Nanobody design review: a bacterial rhodanese-like domain-containing protein

Target sequence: MNIQGRIAGFGLLIGLLFWLPGCGQEAKKSGLVVVNVLDKELFDDCHIADSINIPLDELDQKMDKIAQNAEVVFYCSNYQCTGSEYAASKFRAKGFENVSVYEGGMAEWYQAGLPIKGDHLKAYLSKPSQKFEEEEPSSIPIITMEQLAKKMTLLR

Starting nanobody, numbered sequentially along the chain: QVQLVESGGGLVQAGGSLRLSCAASGNIYSAKSMGWYRQTPGSQRELVATISVGRRKFAGNTNYVDSVKGRFTISGDNAKNTVYLQMSSLKPEDTAVYYCNLLGNSYYTGDDYNYWGQGTQVTVSS

Folding the sequences together gives this model.
């Protein structure tokens, strides 16, 4: 009395639910996400190629567009702008565990001739900028222009 | 879109003390310094004291007009985005409207720009 009935047709379609995004719902950004914290007008004029814009006054409203497990790099206009650290600190407080700051910002990137988008018409892009004369250690990791360019596969 | 709000002014007898406060809000992330200026009717605003703004906190670099050295102390509180002017040994010539100032770098031009508070009256009676 040994009936080994194998049910042929163990269909992969049984019990699988394919959740398609609804109309107007977008997937969260993941992997490396490079965020420009400048106002939209400045972002549209010049930004690091493949970066996205979240202005500082929109952080709370737009934070949910990024997966919390993403590697998020924030940048601002130049070394004098501390808005990138503010943004990184806000994201960390909301559970983003892999955040960092590119301090040299848009002006350093532009002056180095690395890939950009936009017409690059604003005068700040060509102005020299230096690190603050006095710096205290940050709990937010800082990455260099070269490190960011390597993460974005722009340097070999 | 920087706002500066002064407080702590008032009437005080000569030799007395006051502490002025200036709370900064808005887009303050390109600030290079904050400080205090004062003005009497018919005169231009004059520098009283400045403190440099370093990364993540007020830096230790301060500057004072000679007439207040040793009597006034400028300081900052990063947690509150607030600058203070501790005024001691006040003299009748310190009577003025005191204005908070923030020197910031413009994202559009790359040039420095000054923001001003509404002012707070300090009156030192003899």

All structures and effects described here are model predictions, and none has been tested at the bench.

The first step, Y29V in CDR1, ranked worse than the starting design. The tyrosine had rested against the target's L56, G83 and Y86 and used its backbone to hydrogen-bond with target T82. With valine, no reliable binding pose emerged. Valine keeps the same backbone groups, so the likely problem was that its short, branched side chain could not cover the same surface as the ring. The starting design remained the incumbent.

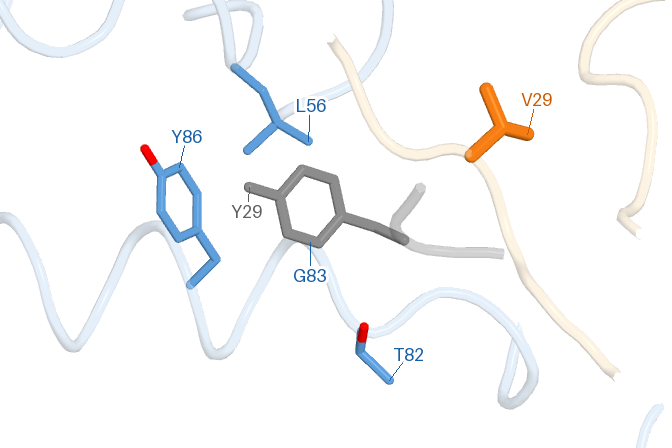
Y29V laid onto the earlier pose near target L56, T82, G83 and Y86, with the old side chain in gray, the new one in orange and target residues in blue. Throughout, dashed lines are the polar contacts of just the one model drawn; the discussion ignores those that don't recur across predictions.

R55N in CDR2 also lowered predicted affinity. The arginine had formed salt bridges with the target's E85 and E103 and lain against its F132. Asparagine is shorter and neutral, probably a poor substitute among these acidic residues, and the variant could not be placed with confidence. R55 stayed.

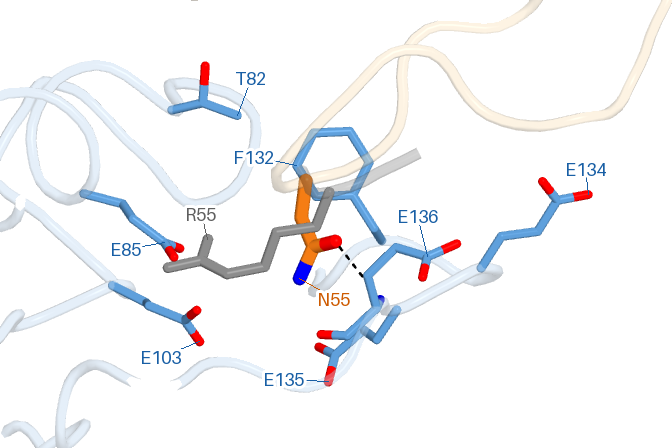
R55N with target E85, E103, F132 and E134 to E136.

The next step, Y108T in CDR3, ranked better and became the incumbent. The tyrosine had hydrogen-bonded to target E41, leaned on E41, L42 and K122, and paired backbone to backbone with A123. Threonine gave up those side-chain contacts but extended the backbone pairing to target Y124, while the binder's T109 lost its backbone hydrogen bond to target K127. The added pairing may have outweighed the losses, though the contacts alone did not establish that.

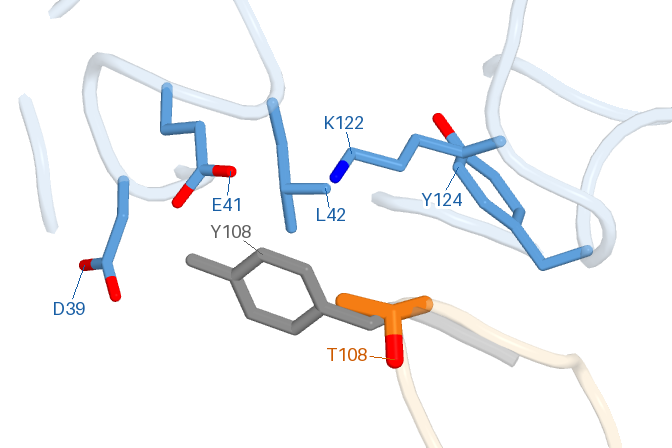
Y108T with target D39, E41, L42, K122 and Y124.

Combining K32Y in CDR1, A59K in CDR2 and T109W in CDR3 gave much lower predicted affinity. In the incumbent, K32 had touched target Q80, A59 had no lasting contact, and T109 had only grazed target A123, Y124 and K127. All the replacements were bulkier, but without a dependable pose the loss could not be traced to any one of them. The set was dropped.

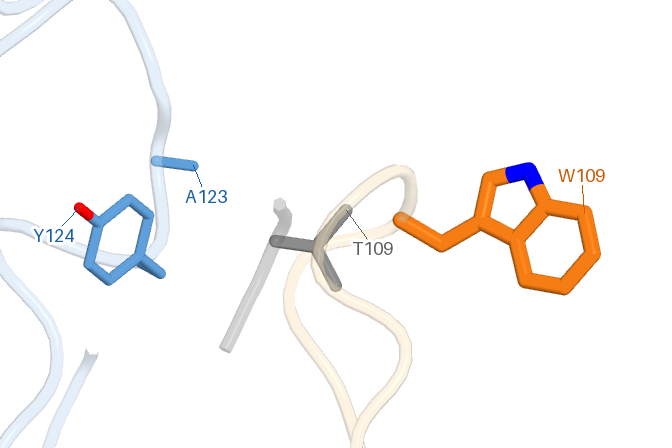
T109W laid onto the earlier pose beside target A123 and Y124.

R56G in CDR2, together with T108Y and T109D, likewise ranked far worse and was discarded. The binder's R56 had lain against target E136 and hydrogen-bonded to the backbone of P137. Glycine removed that side chain and may have loosened the loop, while the other changes fell at or beside the backbone pairing with target A123 and Y124. The pose was uncertain. Since the starting design had bound in the model with Y108, the tyrosine alone seemed an unlikely cause.

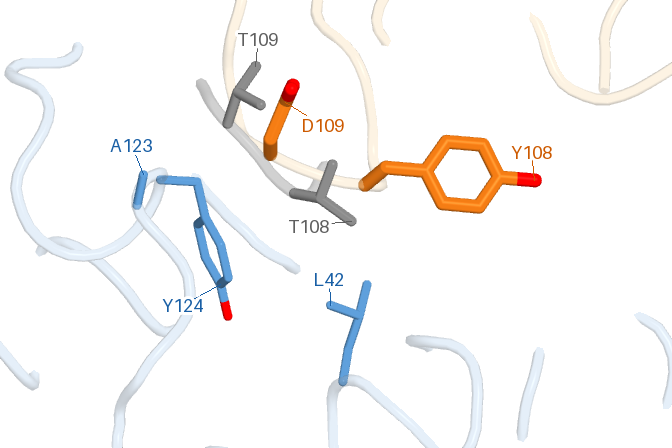
T108Y and T109D laid onto the earlier pose near target L42, A123 and Y124.

Predicted affinity fell sharply with K32A, A59D and T109I, so the incumbent held. Alanine removed the lysine side chain that had reached target Q80, aspartate added negative charge to the loop facing the target's glutamates, and isoleucine replaced a hydroxyl with hydrocarbon near target A123 and Y124. Any of these could have mattered, and no trustworthy complex was available to distinguish them.

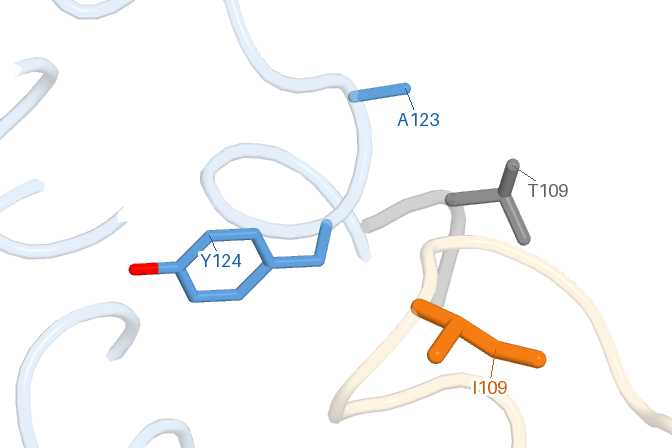
T109I laid onto the earlier pose beside target A123 and Y124.

The step combining Y29E, R55E and the CDR3 change N105A ranked far worse and was rejected. It removed the ring that had covered target L56, T82, G83 and Y86, reversed the charge that had paired with target E103, and deleted the amide that had hydrogen-bonded to target N78 beside Q80. No convincing pose was found. Charge repulsion at binder position 55 was plausible, but changes at 29 and 55 had each already hurt alone, and the cost of N105A remained unknown.

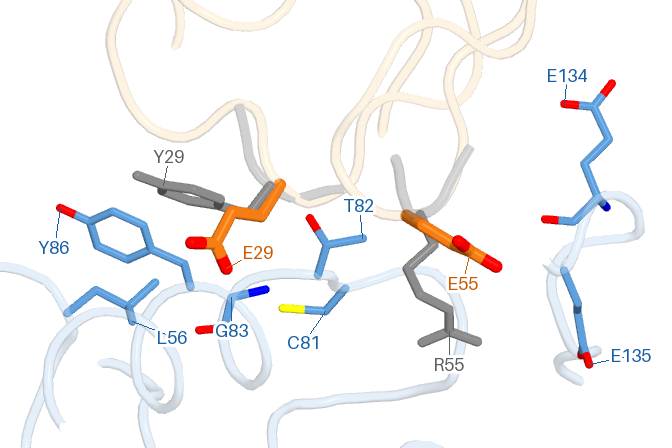
Y29E and R55E laid onto the earlier pose with target L56, T82, Y86, E134 and E135.

A59Y with the CDR3 changes Y107I and T109E ranked worse and was not kept. Y107 had sat against target L38, L42 and C81, whereas isoleucine kept L42 and otherwise shifted to S77 and Y124. Neither Y59 nor E109 found a steady partner. The binder's R55 gained a hydrogen bond to the backbone of target Y79, and R56 a salt bridge with target E103. However, N105 lost its bond to target N78, and T108 its backbone pairing with target A123 and Y124. The weakened hold of CDR3 probably outweighed the gains in CDR2.

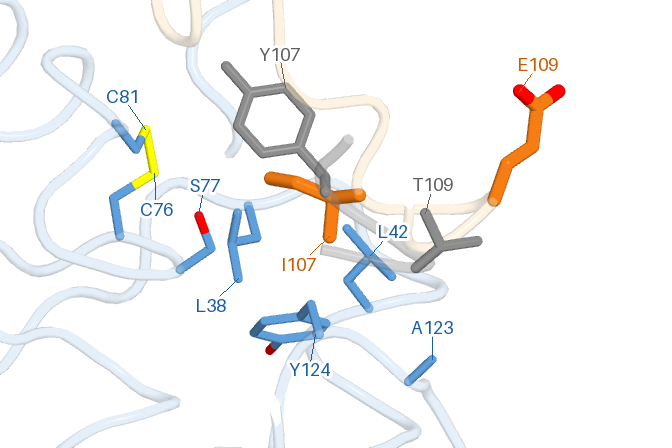
Y107I and T109E with target L38, L42, S77, C81, A123 and Y124.

S106F alone, in CDR3, made predicted affinity much lower. The serine had only brushed target Y124, yet the phenylalanine variant had no reliable pose. The contacts did not explain this, although a large ring may have disturbed the shape of the loop. Serine was retained.

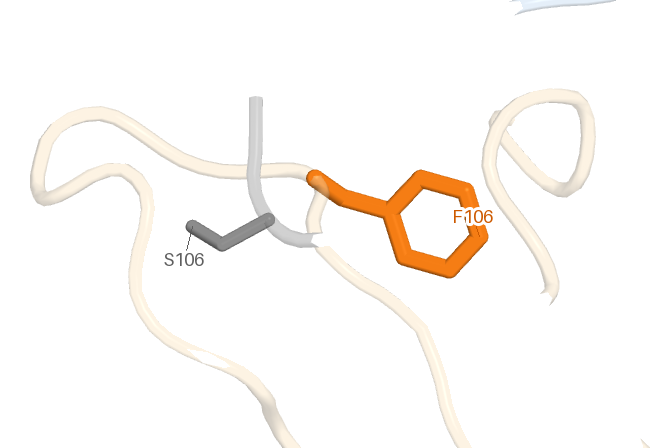
S106F, with no target residue close enough to be drawn.

V53W in CDR2, made with T109D and G110E in CDR3, ranked far below the incumbent and was set aside. The original residues had all been peripheral: V53 near target F132, T109 near A123, Y124 and K127, and G110 near Y124 and K127. The new acids might have paired with that lysine, but no credible complex formed in the model. Added bulk or the loss of a flexible glycine may have been responsible.

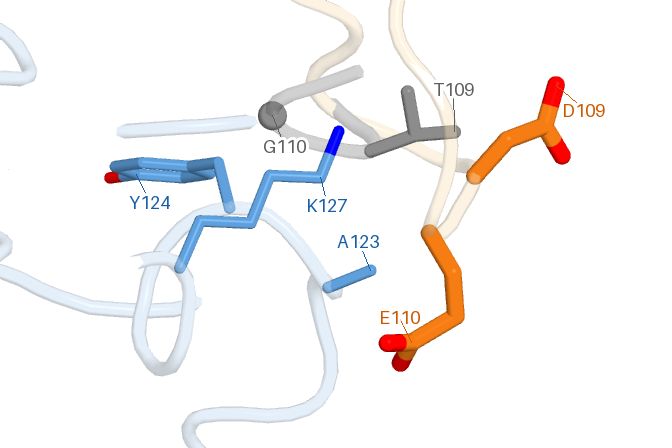
T109D and G110E beside target A123, Y124 and K127.

G54S and A59T in CDR2, together with Y107E, raised predicted affinity and made a new incumbent. The changed residues themselves offered little explanation. S54 stayed in light contact with target F132, T59 had no steady partner, and E107 touched target S77 in place of L38, L42 and C81. Elsewhere, the binder's K32 left target Q80, while R56 settled against target T82 and hydrogen-bonded to both its side chain and its backbone. That rearrangement may have supplied the gain, but no single change could be credited.

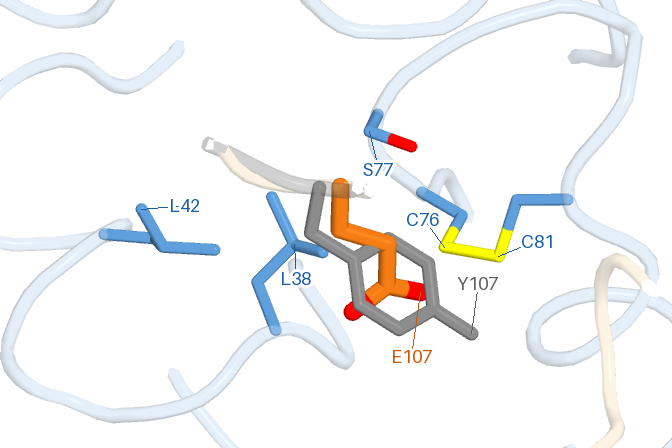
Y107E with target L38, L42, C76, S77 and C81.

With R55W and the CDR3 changes G110Y and D111Q, the design ranked far worse, and the incumbent stood. R55 had formed salt bridges with target E85 and E103, and D111 with target K127. Both charges were removed, and a large ring replaced the glycine near target Y124 and K127. The pose became unreliable, consistent with a need for those charge pairs, though their separate contributions were not resolved.

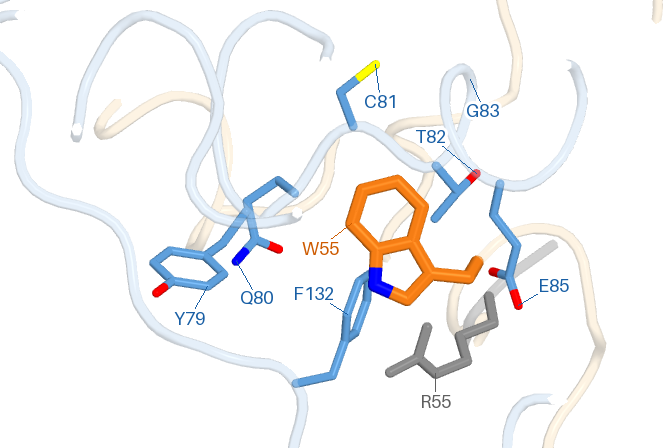
R55W laid onto the earlier pose with target Y79 to G83, E85 and F132.

E107W with T108Y ranked better, and both changes were carried forward. Where glutamate had touched only target S77, tryptophan spread across L38, D39, L42, L56, C76 and C81, a largely nonpolar patch suited to its broad ring. T108 had contacted target L42 and paired with the backbone of Y124. The restored tyrosine kept both, recovered the pairing with A123, lay against K122 and hydrogen-bonded to D39 and E41. The binder's T59 also gained a hydrogen bond to target E135. Threonine had ranked above tyrosine at 108 earlier, so the preference there may depend on its neighbors, or tryptophan may have carried the gain.

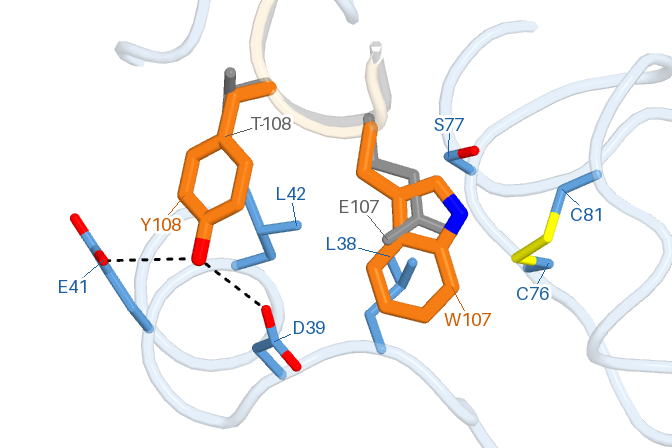
E107W and T108Y with target L38, D39, E41, L42, C76 and C81.

Predicted affinity was much lower for S30Q in CDR1 with T109M, and neither was kept. Locally, both added contact. S30 had skimmed target Q80 and C81, whereas glutamine hydrogen-bonded to S77 and pressed against C81, and methionine settled on target A123. But although the binder's Y108 drew closer to target E41, it lost its hydrogen bond to D39. T59 also lost its bond to target E135, and K32 its contact with target F132. The longer side chains may have shifted the loops, though these losses did not clearly account for so large a drop.

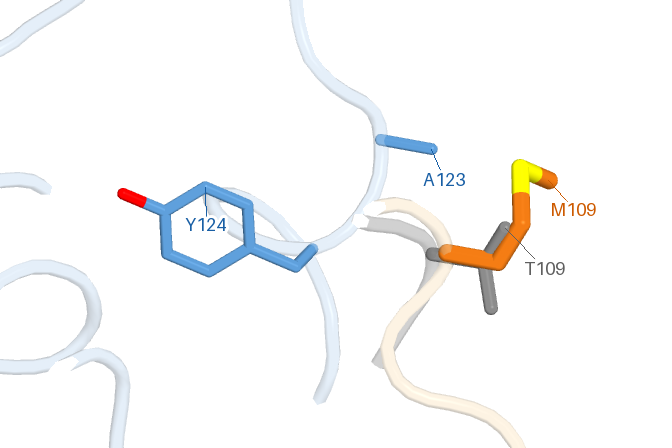
T109M beside target A123 and Y124.

K32R, T59A and W107Y together ranked worse, leaving the incumbent in place. Arginine traded contact with target F132 for a hydrogen bond to Q80. Alanine still touched target E135 but lacked the hydroxyl to bond with it. Tyrosine kept target L38, L42 and C81 while losing D39, L56 and C76. The binder's S54 gained hydrogen bonds to target E134 and the E135 backbone, but R55 lost its salt bridge with E134 and R56 its close fit against target T82. Reduced coverage at 107 was a plausible contributor, though it was not tested alone.

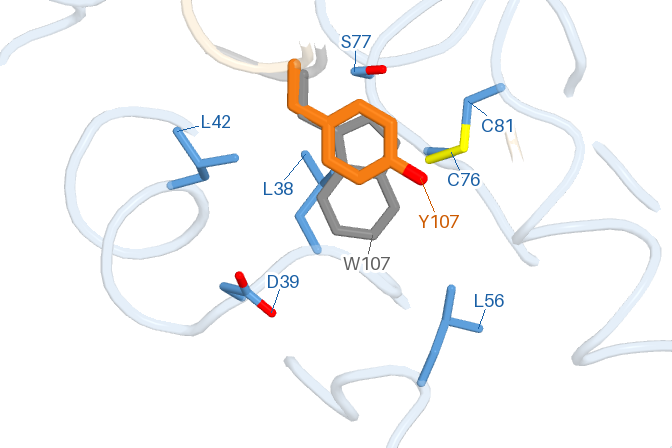
W107Y with target L38, D39, L42, L56, C76 and C81.

The best design overall came from the E107W and T108Y step. It differed from the start by G54S, A59T and Y107W, ranked far better, and had a confidently predicted interface.

Its sequence: QVQLVESGGGLVQAGGSLRLSCAASGNIYSAKSMGWYRQTPGSQRELVATISVSRRKFTGNTNYVDSVKGRFTISGDNAKNTVYLQMSSLKPEDTAVYYCNLLGNSWYTGDDYNYWGQGTQVTVSS

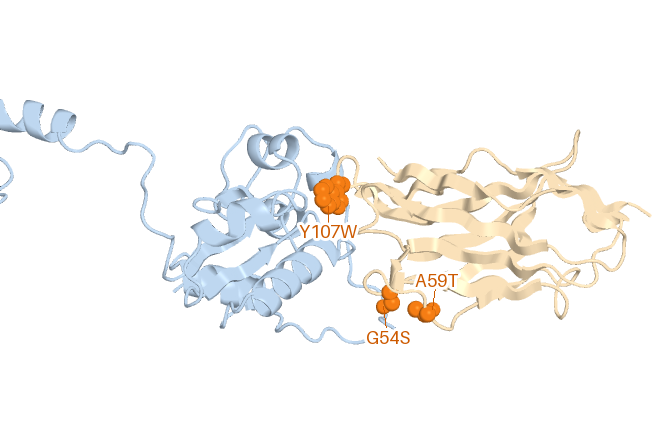
The whole final complex, with the target in pale blue, the binder in pale orange and side chains that differ from the start as orange spheres.

For this target, the predictions favored aromatic coverage of the nonpolar patches: binder Y29 against target L56, G83 and Y86, and W107 against L38, L42, L56, C76 and C81. They favored positive charge in CDR2, with R55 reaching target E85, E103 and E134 despite nearby K131, and R56 engaging target E85 and T82. At binder position 108, both threonine and tyrosine supported backbone pairing with target A123 and Y124, and tyrosine added hydrogen bonds to the acidic residues nearby. The best design also paired T59 with target E135, N105 with N78 and D111 with K127, although none of these binder positions was varied alone.

The predictions argued most directly against shrinking Y29, neutralizing R55 or putting a large ring at 106. Every variant that replaced T109 or G110 also ranked worse, always alongside other changes, so the cautious choice was to keep those residues small and unchanged. Light contact with the target did not mean that a position had room for a larger side chain.